Biochemist: A tyrosine lies on a helix of our target, a STAS-like domain-containing protein from Pasteurella multocida, with acidic residues close by. The binder is an antibody Fv, numbered sequentially along each chain.

The target: MKRKQMTNEIKIYVKDFSDDPFGRDDNDGPFNGDKFRREYLSDAFKKFDKIIVDFDGLQAFPGTSFIGSAFVGLMTIDKIPYQTILSKLEVLPKDSVYPETVKIILNTQRHLTIGRL

The starting Fv: VH: DVQLQESGPSLVKPSQTLSLTCSVTGDSGRALKVSWIRKFPGNRLEYMGYVTPFGKTDYNPSLKSRISITRDTSKNQYYLDLNSVTTEDTATYYCANLPRGYWGQGTLVTVSA VL: DIVLTQSPATLSVTPGNSVSLSCRASQSVGKYLHWYQQKSHESPRLLIKFGKKLQSGIPSRFSGSGSGTDFTLSINSVETEDFGMYFCQQELALPYTFGGGTKLEIK

Here is the predicted structure of the unmutated complex.
Amino acid sequence: MKRKQMTNEIKIYVKDFSDDPFGRDDNDGPFNGDKFRREYLSDAFKKFDKIIVDFDGLQAFPGTSFIGSAFVGLMTIDKIPYQTILSKLEVLPKDSVYPETVKIILNTQRHLTIGRL
Amino acid sequence: DVQLQESGPSLVKPSQTLSLTCSVTGDSGRALKVSWIRKFPGNRLEYMGYVTPFGKTDYNPSLKSRISITRDTSKNQYYLDLNSVTTEDTATYYCANLPRGYWGQGTLVTVSA
Amino acid sequence: DIVLTQSPATLSVTPGNSVSLSCRASQSVGKYLHWYQQKSHESPRLLIKFGKKLQSGIPSRFSGSGSGTDFTLSINSVETEDFGMYFCQQELALPYTFGGGTKLEIK
Repeated sequence: MKRKQMTNEIKIYVKDFSDDPFGRDDNDGPFNGDKFRREYLSDAFKKFDKIIVDFDGLQAFPGTSFIGSAFVGLMTIDKIPYQTILSKLEVLPKDSVYPETVKIILNTQRHLTIGRL
Repeated sequence: DVQLQESGPSLVKPSQTLSLTCSVTGDSGRALKVSWIRKFPGNRLEYMGYVTPFGKTDYNPSLKSRISITRDTSKNQYYLDLNSVTTEDTATYYCANLPRGYWGQGTLVTVSA
Repeated sequence: DIVLTQSPATLSVTPGNSVSLSCRASQSVGKYLHWYQQKSHESPRLLIKFGKKLQSGIPSRFSGSGSGTDFTLSINSVETEDFGMYFCQQELALPYTFGGGTKLEIK
């Protein structure tokens, strides 16, 4: 069987972590952005070439604190360069607020990885 | 349309290791967190712990010295190992993804000499 | 560990009547309380999440209320398929814990 060129890819549904995620860290609640990063995103970015994060099906918008802890923490805690995150990350649903929200939050904080590690 | 199914021996002798498999079908690309829960005779439910698709675990402290939850992503299978069992470990064992409410059918494991 | 106390332990009801089942937590669990139904020889079935969110496929006669320490599952006009065990479960802190259950049985 002819094998096509394959991107090593994973799709992560935030709903599988929690359908009502919220907050920055354990002080804010049990399904927070730091925990989502630790349990899902950190290893996904280490092991895969493309990471799809799908926010479909949540009860409510998890808040910019959740998104910040989850995605900015990849730069500040996991030490993943901003450009690497941009190159690997796709956010769904495409016609939702999530792709632009994540992009803005990452871009605003992109300096946190320069010269720090 | 994700399905979970437990498998393993129904009878285990005291002091041995209880080993169960959770097989996940229905969505091969899905990154699931899998929990193990058991129901004792008398209908008491106990949460045992979970494993993420990336191997991160967190265990019930009462079991931490005896439990291991692992996974094989190539087979989409999740494993429970419980060491040094006694008759008090007799229970129906379930694997589950709690956020979505997906539960396996359960498997009764009897610990008896 | 957070202890969940369910009352009553057994509730006998004639089909068509309405009932309420109580779950009380030993400390606040916020909204992180879920309700399950389990019939004989079946797996637990998730009914209500976060105290009040009815799950897909669950009849509208089921409802949940409460937050913090006091939670109620209500069944309006009980049907014969509703008989079985009902458990609450907290998801605020590990280890997650379950209540001892309420058995709903035909009067």

Structural biologist: That tyrosine is Y40. VH meets its helix and a nearby strand, while VL faces the loops carrying target D19, D20, P30 and F31. All structures and binding effects here are computed from modelled interfaces, not measured.

Biochemist: The first trial pairs VH F54M with VL Y32E. In CDR-H2, F54 packs against target I10, I12, Y40, D43, A44 and F48; in CDR-L1, Y32 rests on target P30 and F31. What is the effect on binding?

Structural biologist: Predicted binding suffers, so the start remains the running best. Methionine loses I10 and I12, and glutamate loses F31. Either could reduce nonpolar burial enough to matter.

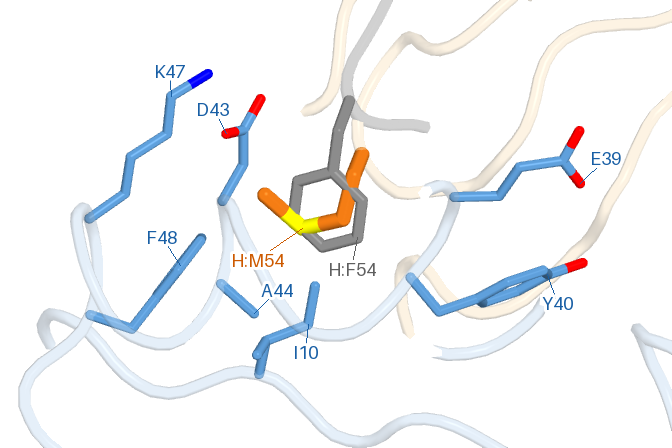
VH F54M with target I10, Y40, D43, A44 and F48; in close-ups the old side chain is gray, the new orange and the target blue. Throughout, dashed lines are the polar contacts of just the one model drawn; the description keeps to bonds found in a majority of the models.

Biochemist: In VH G29L/VL Y96S, the old residues only graze target K11 and F31, respectively. Does the variant retain, exceed or fall short of the running best's binding?

Structural biologist: It is predicted to retain it, and is not adopted. VH L29 and A31 form backbone hydrogen bonds with K11, while S96 loses touch. Gains and losses may be small or may cancel.

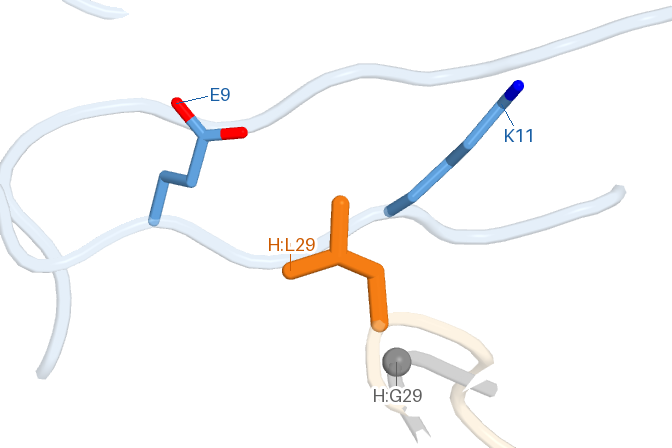
VH G29L beside target E9 and K11.

Biochemist: VH T52 packs against target E39, and VL Y32 against P30 and F31. Does VH T52R/VL Y32M favour binding or disfavour it?

Structural biologist: The prediction strongly disfavours it. The complex has no reliable placement, so contacts cannot be read. Arginine may be too bulky there, but methionine could also be responsible.

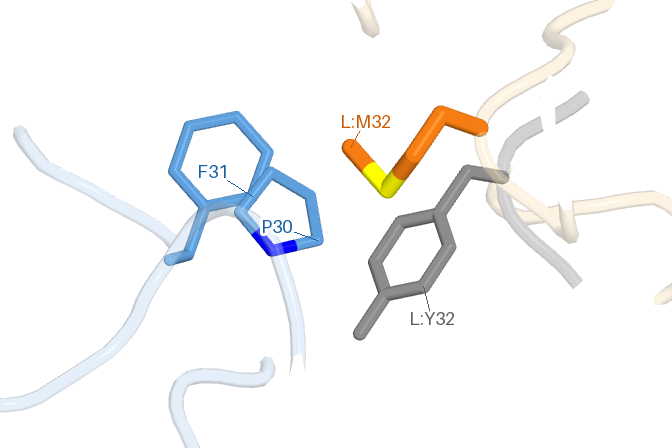
VL Y32M with target P30 and F31.

Biochemist: In CDR-H3, VH R100 forms a salt bridge with target D16 and lies against the like-charged K15. In CDR-L3, VL L92 contacts target P30. Is VH R100K/VL L92I likely to be harmful?

Structural biologist: No, it is predicted to be neutral. Lysine stays by K15 but loses the bridge, and isoleucine only brushes P30. The bridge seems dispensable.

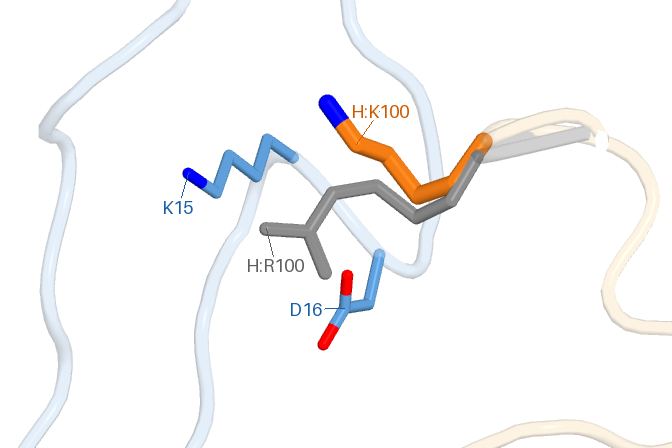
VH R100K near target K15 and D16.

Biochemist: How does VL L92I alone, at that P30 contact, stack up against the running best?

Structural biologist: Roughly level in the model. Isoleucine packs on P30, though VL F50 slips off target D19. Either aliphatic shape apparently suits the proline.

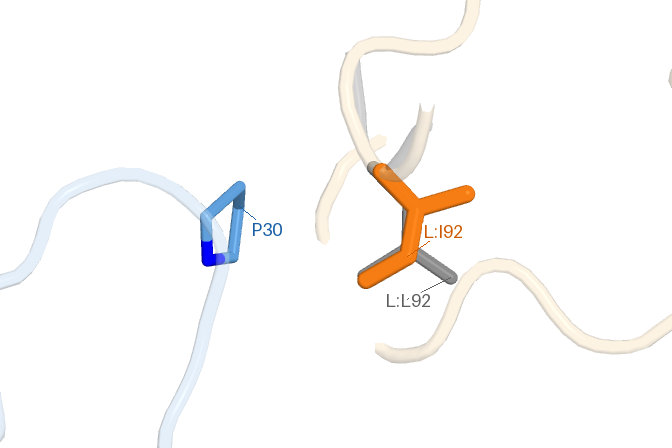
VL L92I against target P30.

Biochemist: Now VH R30E/L32V/P99T with VL Y96N. R30 contacts target Y13 and pairs with D16; P99 packs on D16, L32 grazes it, and Y96 grazes F31. What happens to binding?

Structural biologist: Predicted binding is essentially unaltered. E30 and N96 make no lasting contact, and V32 still grazes D16. T99 hydrogen-bonds to the D16 backbone and reaches target S18, perhaps offsetting the loss of R30.

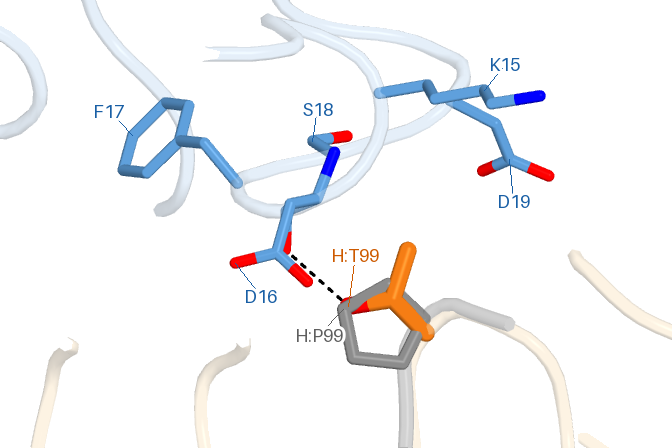
VH P99T with target K15 through D19.

Biochemist: VL Y32R alone replaces the ring on P30 and F31. Does it exceed, retain or fall short of the running best's binding?

Structural biologist: It retains it, by prediction. Arginine keeps both contacts and adds a salt bridge and a hydrogen bond to target D20. Its long stem probably stands in for the ring, while desolvation may cancel the polar gains.

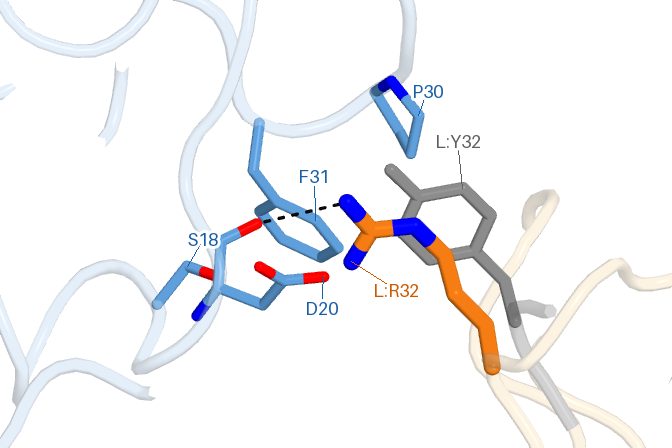
VL Y32R with target S18, D20, P30 and F31.

Biochemist: And does VL Y32L, at the same spot, favour binding?

Structural biologist: It is predicted to disfavour it. Leucine reaches P30 but not F31, while VL L92 leaves P30 and VL K53 leaves target Q59. Hydrophobicity alone seems insufficient.

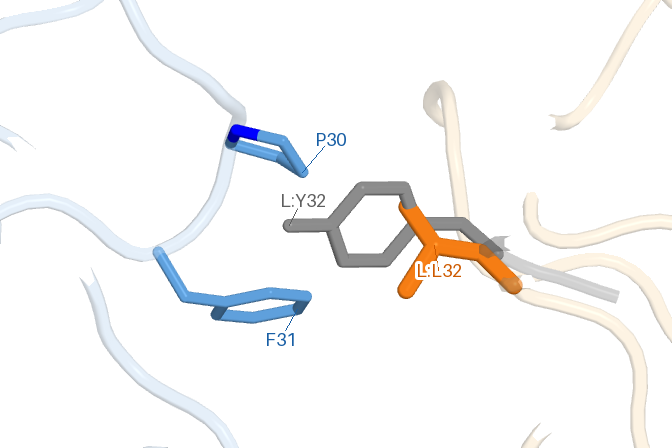
VL Y32L with target P30 and F31.

Biochemist: VH R100S/VL Y32G removes the side chains on target K15 and D16, and on P30 and F31. Is that likely to be harmful?

Structural biologist: No, the model finds it neutral. Those contacts vanish, as does the bridge from VL K31 to D20, but VH G29 and A31 gain backbone hydrogen bonds with target K11. That rearrangement may compensate, so losing F31 is not always costly.

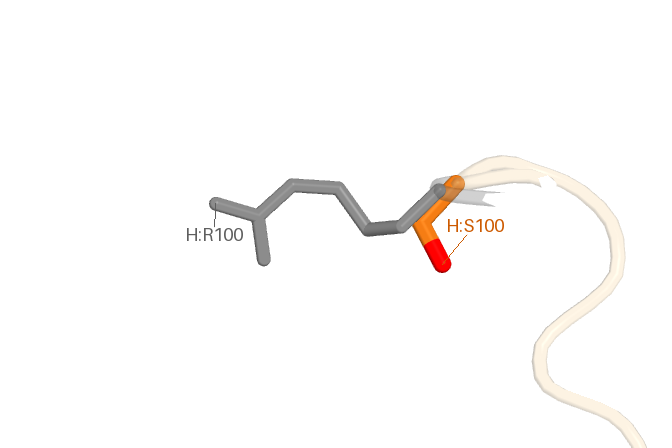
VH R100S, with the old binder laid onto the new pose and no target residue near enough to draw.

Biochemist: VL E91 packs against target F31. How does E91L compare with the running best?

Structural biologist: Roughly level, as predicted. Leucine only skims P30 and F31, so its nonpolar surface probably buries little.

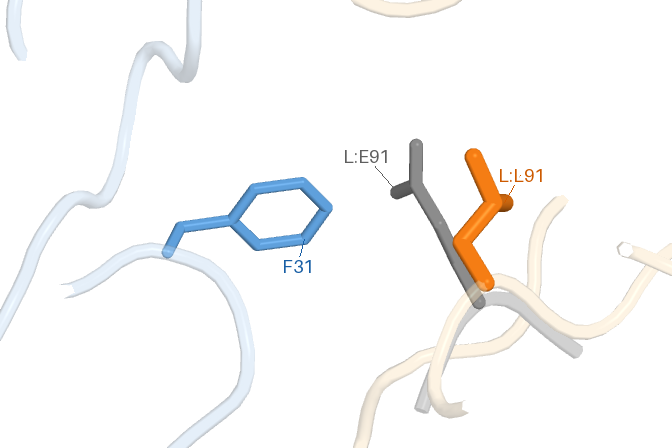
VL E91L near target F31.

Biochemist: VH T52A shortens the residue lying against target E39. What is the effect?

Structural biologist: Predicted binding improves, and this becomes the running best. Alanine still contacts E39, and VH F54 now reaches target K47. A smaller residue may let CDR-H2 settle against the helix.

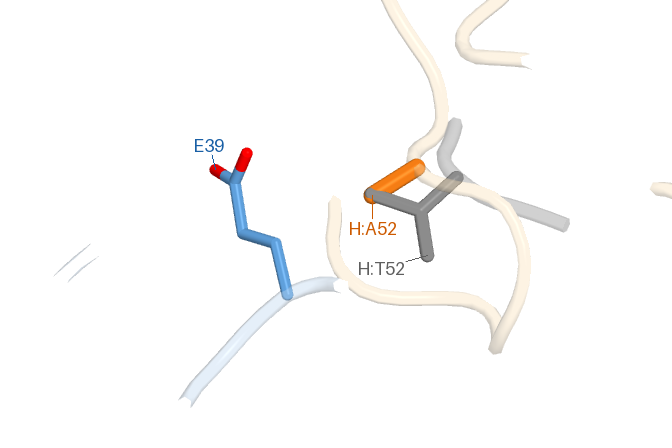
VH T52A against target E39.

Biochemist: On that background comes VH A31L/K33I/K56I with VL K53R. A31 lightly touches the target around I10 and Y40, K33 pairs with E39, K56 pairs with D43 and contacts R38, and K53 rests on Q59. Does it retain, exceed or fall short of the running best's binding?

Structural biologist: It is predicted to exceed it, and all these replacements carry forward. L31 packs on I10 and Y40, with a backbone hydrogen bond to Y40. I33 also covers Y40, and I56 lies on R38 and E39. R53 pairs with D19 and hydrogen-bonds to Q59. Nonpolar packing plausibly outweighs the lost salt bridges, though no single replacement can be credited.

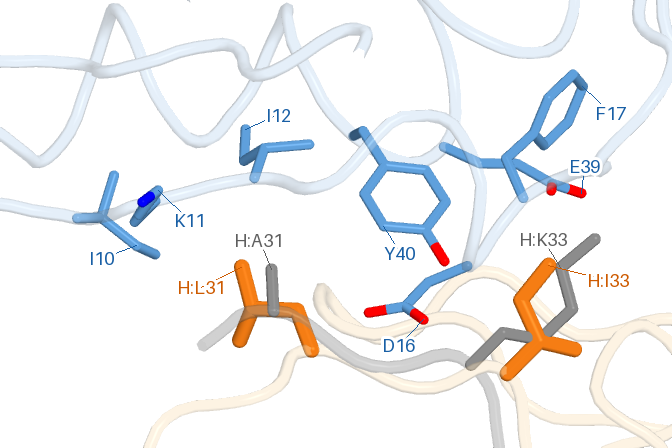
VH A31L/K33I with target I10, I12, E39 and Y40.

Biochemist: VH F54 now sits among target Y40, D43, A44, K47 and F48. Does F54L favour binding or disfavour it?

Structural biologist: It strongly disfavours predicted binding. Leucine shifts towards target E39 and L41, losing K47 and F48, and VH L31 loses its hydrogen bond to Y40. The site seems to need the ring's reach and flat face.

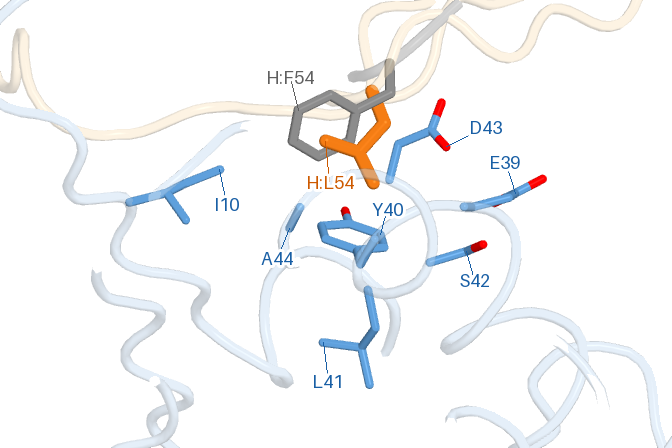
VH F54L with target I10 and E39 through A44.

Biochemist: VH Y50F/VL Y32F removes a hydroxyl from each ring. Y50 hydrogen-bonds to target E39, and Y32 rests on P30 and F31. Is that likely to be harmful?

Structural biologist: Yes, the predicted harm is large. VH F50 hardly contacts E39, and VL F32 trades F31 for target F22. Losing the bond to the carboxylate is a plausible cause, but the replacements are not separated.

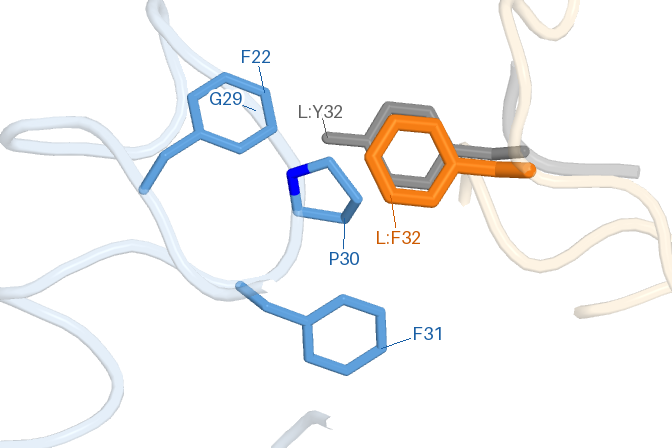
VL Y32F with target F22, G29, P30 and F31.

Biochemist: VH A52 contacts target E39, and VH P99 now just skims K15, D16 and F17. How does A52Y/P99K stack up against the running best?

Structural biologist: Far behind it in the model. Y52 packs on F17, E39 and Y40, and K99 reaches F17 and F31. However, VH L31 and Y50 lose their hydrogen bonds, and VH I33 leaves Y40. The added bulk probably displaces better contacts.

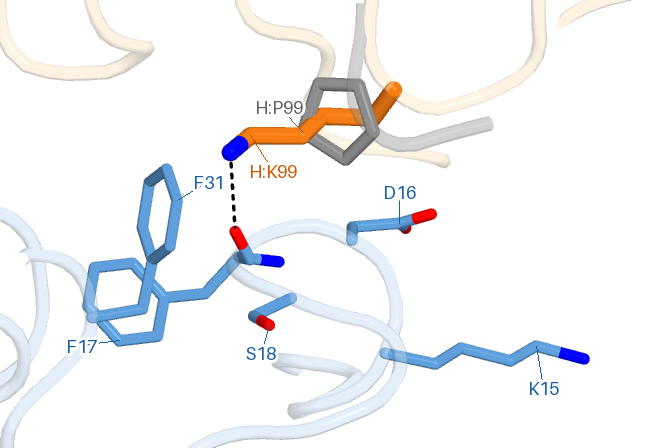
VH P99K with target K15 through S18, and F31.

Biochemist: In VH V34I/P99A, V34 has no lasting target contact, and P99 skims K15 to F17. What happens to binding?

Structural biologist: Predicted binding improves, making this the running best. I34 stays off the target and A99 only brushes D16 and F17, so contacts do not explain the gain. Internal packing or loop shape might.

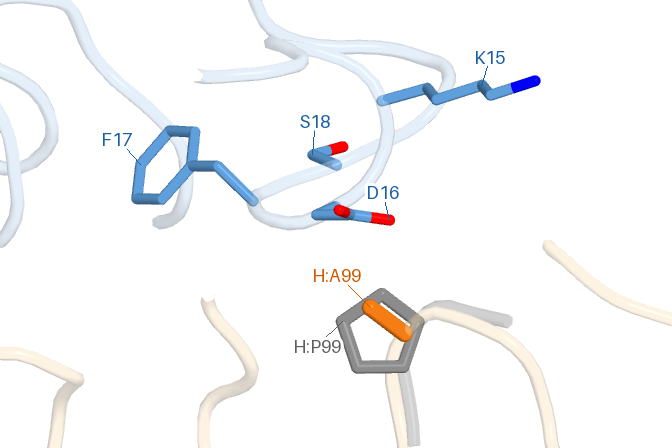
VH P99A near target K15 through S18.

Biochemist: Consider VH L32V/Y50H/F54N/R100I. L32 contacts target D16, Y50 bonds to E39, F54 sits between Y40 and F48, and R100 lies against K15. Does it retain, exceed or fall short of the running best's binding?

Structural biologist: It falls short in the prediction. V32 keeps D16 and I100 grazes K15, but H50 loses E39. N54 abandons the nonpolar patch to hydrogen-bond with the backbone of R38 and E39, and VH I56 leaves those residues. The losses around the helix are the likeliest cause.

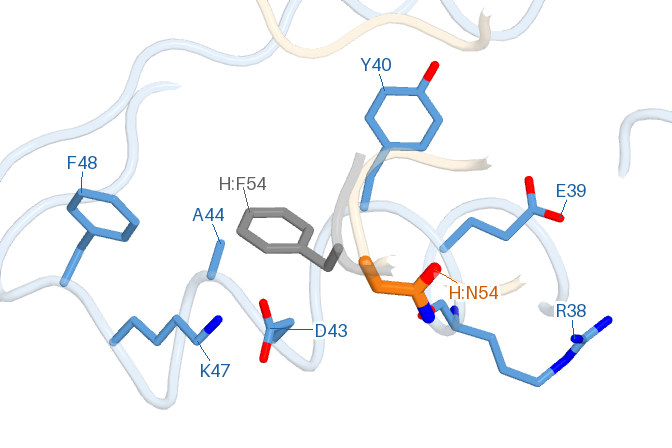
VH F54N with target R38, E39, Y40, A44 and F48.

Biochemist: Which design is best overall?

Structural biologist: The one with VH A31L/K33I/V34I/T52A/K56I/P99A and VL K53R. Its predicted binding is far better than the start's, and its interface is modelled with confidence.

Its sequence: VH: DVQLQESGPSLVKPSQTLSLTCSVTGDSGRLLIISWIRKFPGNRLEYMGYVAPFGITDYNPSLKSRISITRDTSKNQYYLDLNSVTTEDTATYYCANLARGYWGQGTLVTVSA VL: DIVLTQSPATLSVTPGNSVSLSCRASQSVGKYLHWYQQKSHESPRLLIKFGKRLQSGIPSRFSGSGSGTDFTLSINSVETEDFGMYFCQQELALPYTFGGGTKLEIK

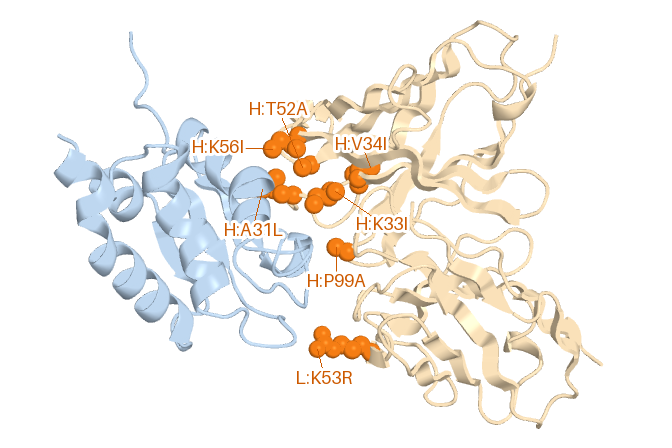
The final complex, with the target pale blue, the binder pale orange and side chains that differ from the start as orange spheres.

Biochemist: What does this target want from a binder?

Structural biologist: The predictions favour nonpolar cover around target Y40, supplied here by VH L31, I33, P53 and F54, with the F54 ring extending to K47 and F48. Beside target E39, they favour tyrosine at VH 50 as a hydrogen-bond donor and a small residue at VH 52, with VH I56 lying along R38 and E39.

On the loops, they favour a side chain at VL 32 that spans target P30 and F31, as tyrosine and arginine do. VL K31, K49 and R53 complement target D19 and D20, though their separate worth is untested. VH 100 and VL 91 and 92 appear tolerant.

The predictions argue against leucine at VH 54 or VL 32. On weaker evidence from combined replacements, they also discourage other nonaromatic residues at VH 54, bulk at VH 52, and giving up the tyrosine hydroxyl at VH 50. Extra contacts are not expected to help if they pull the binder off Y40 and E39.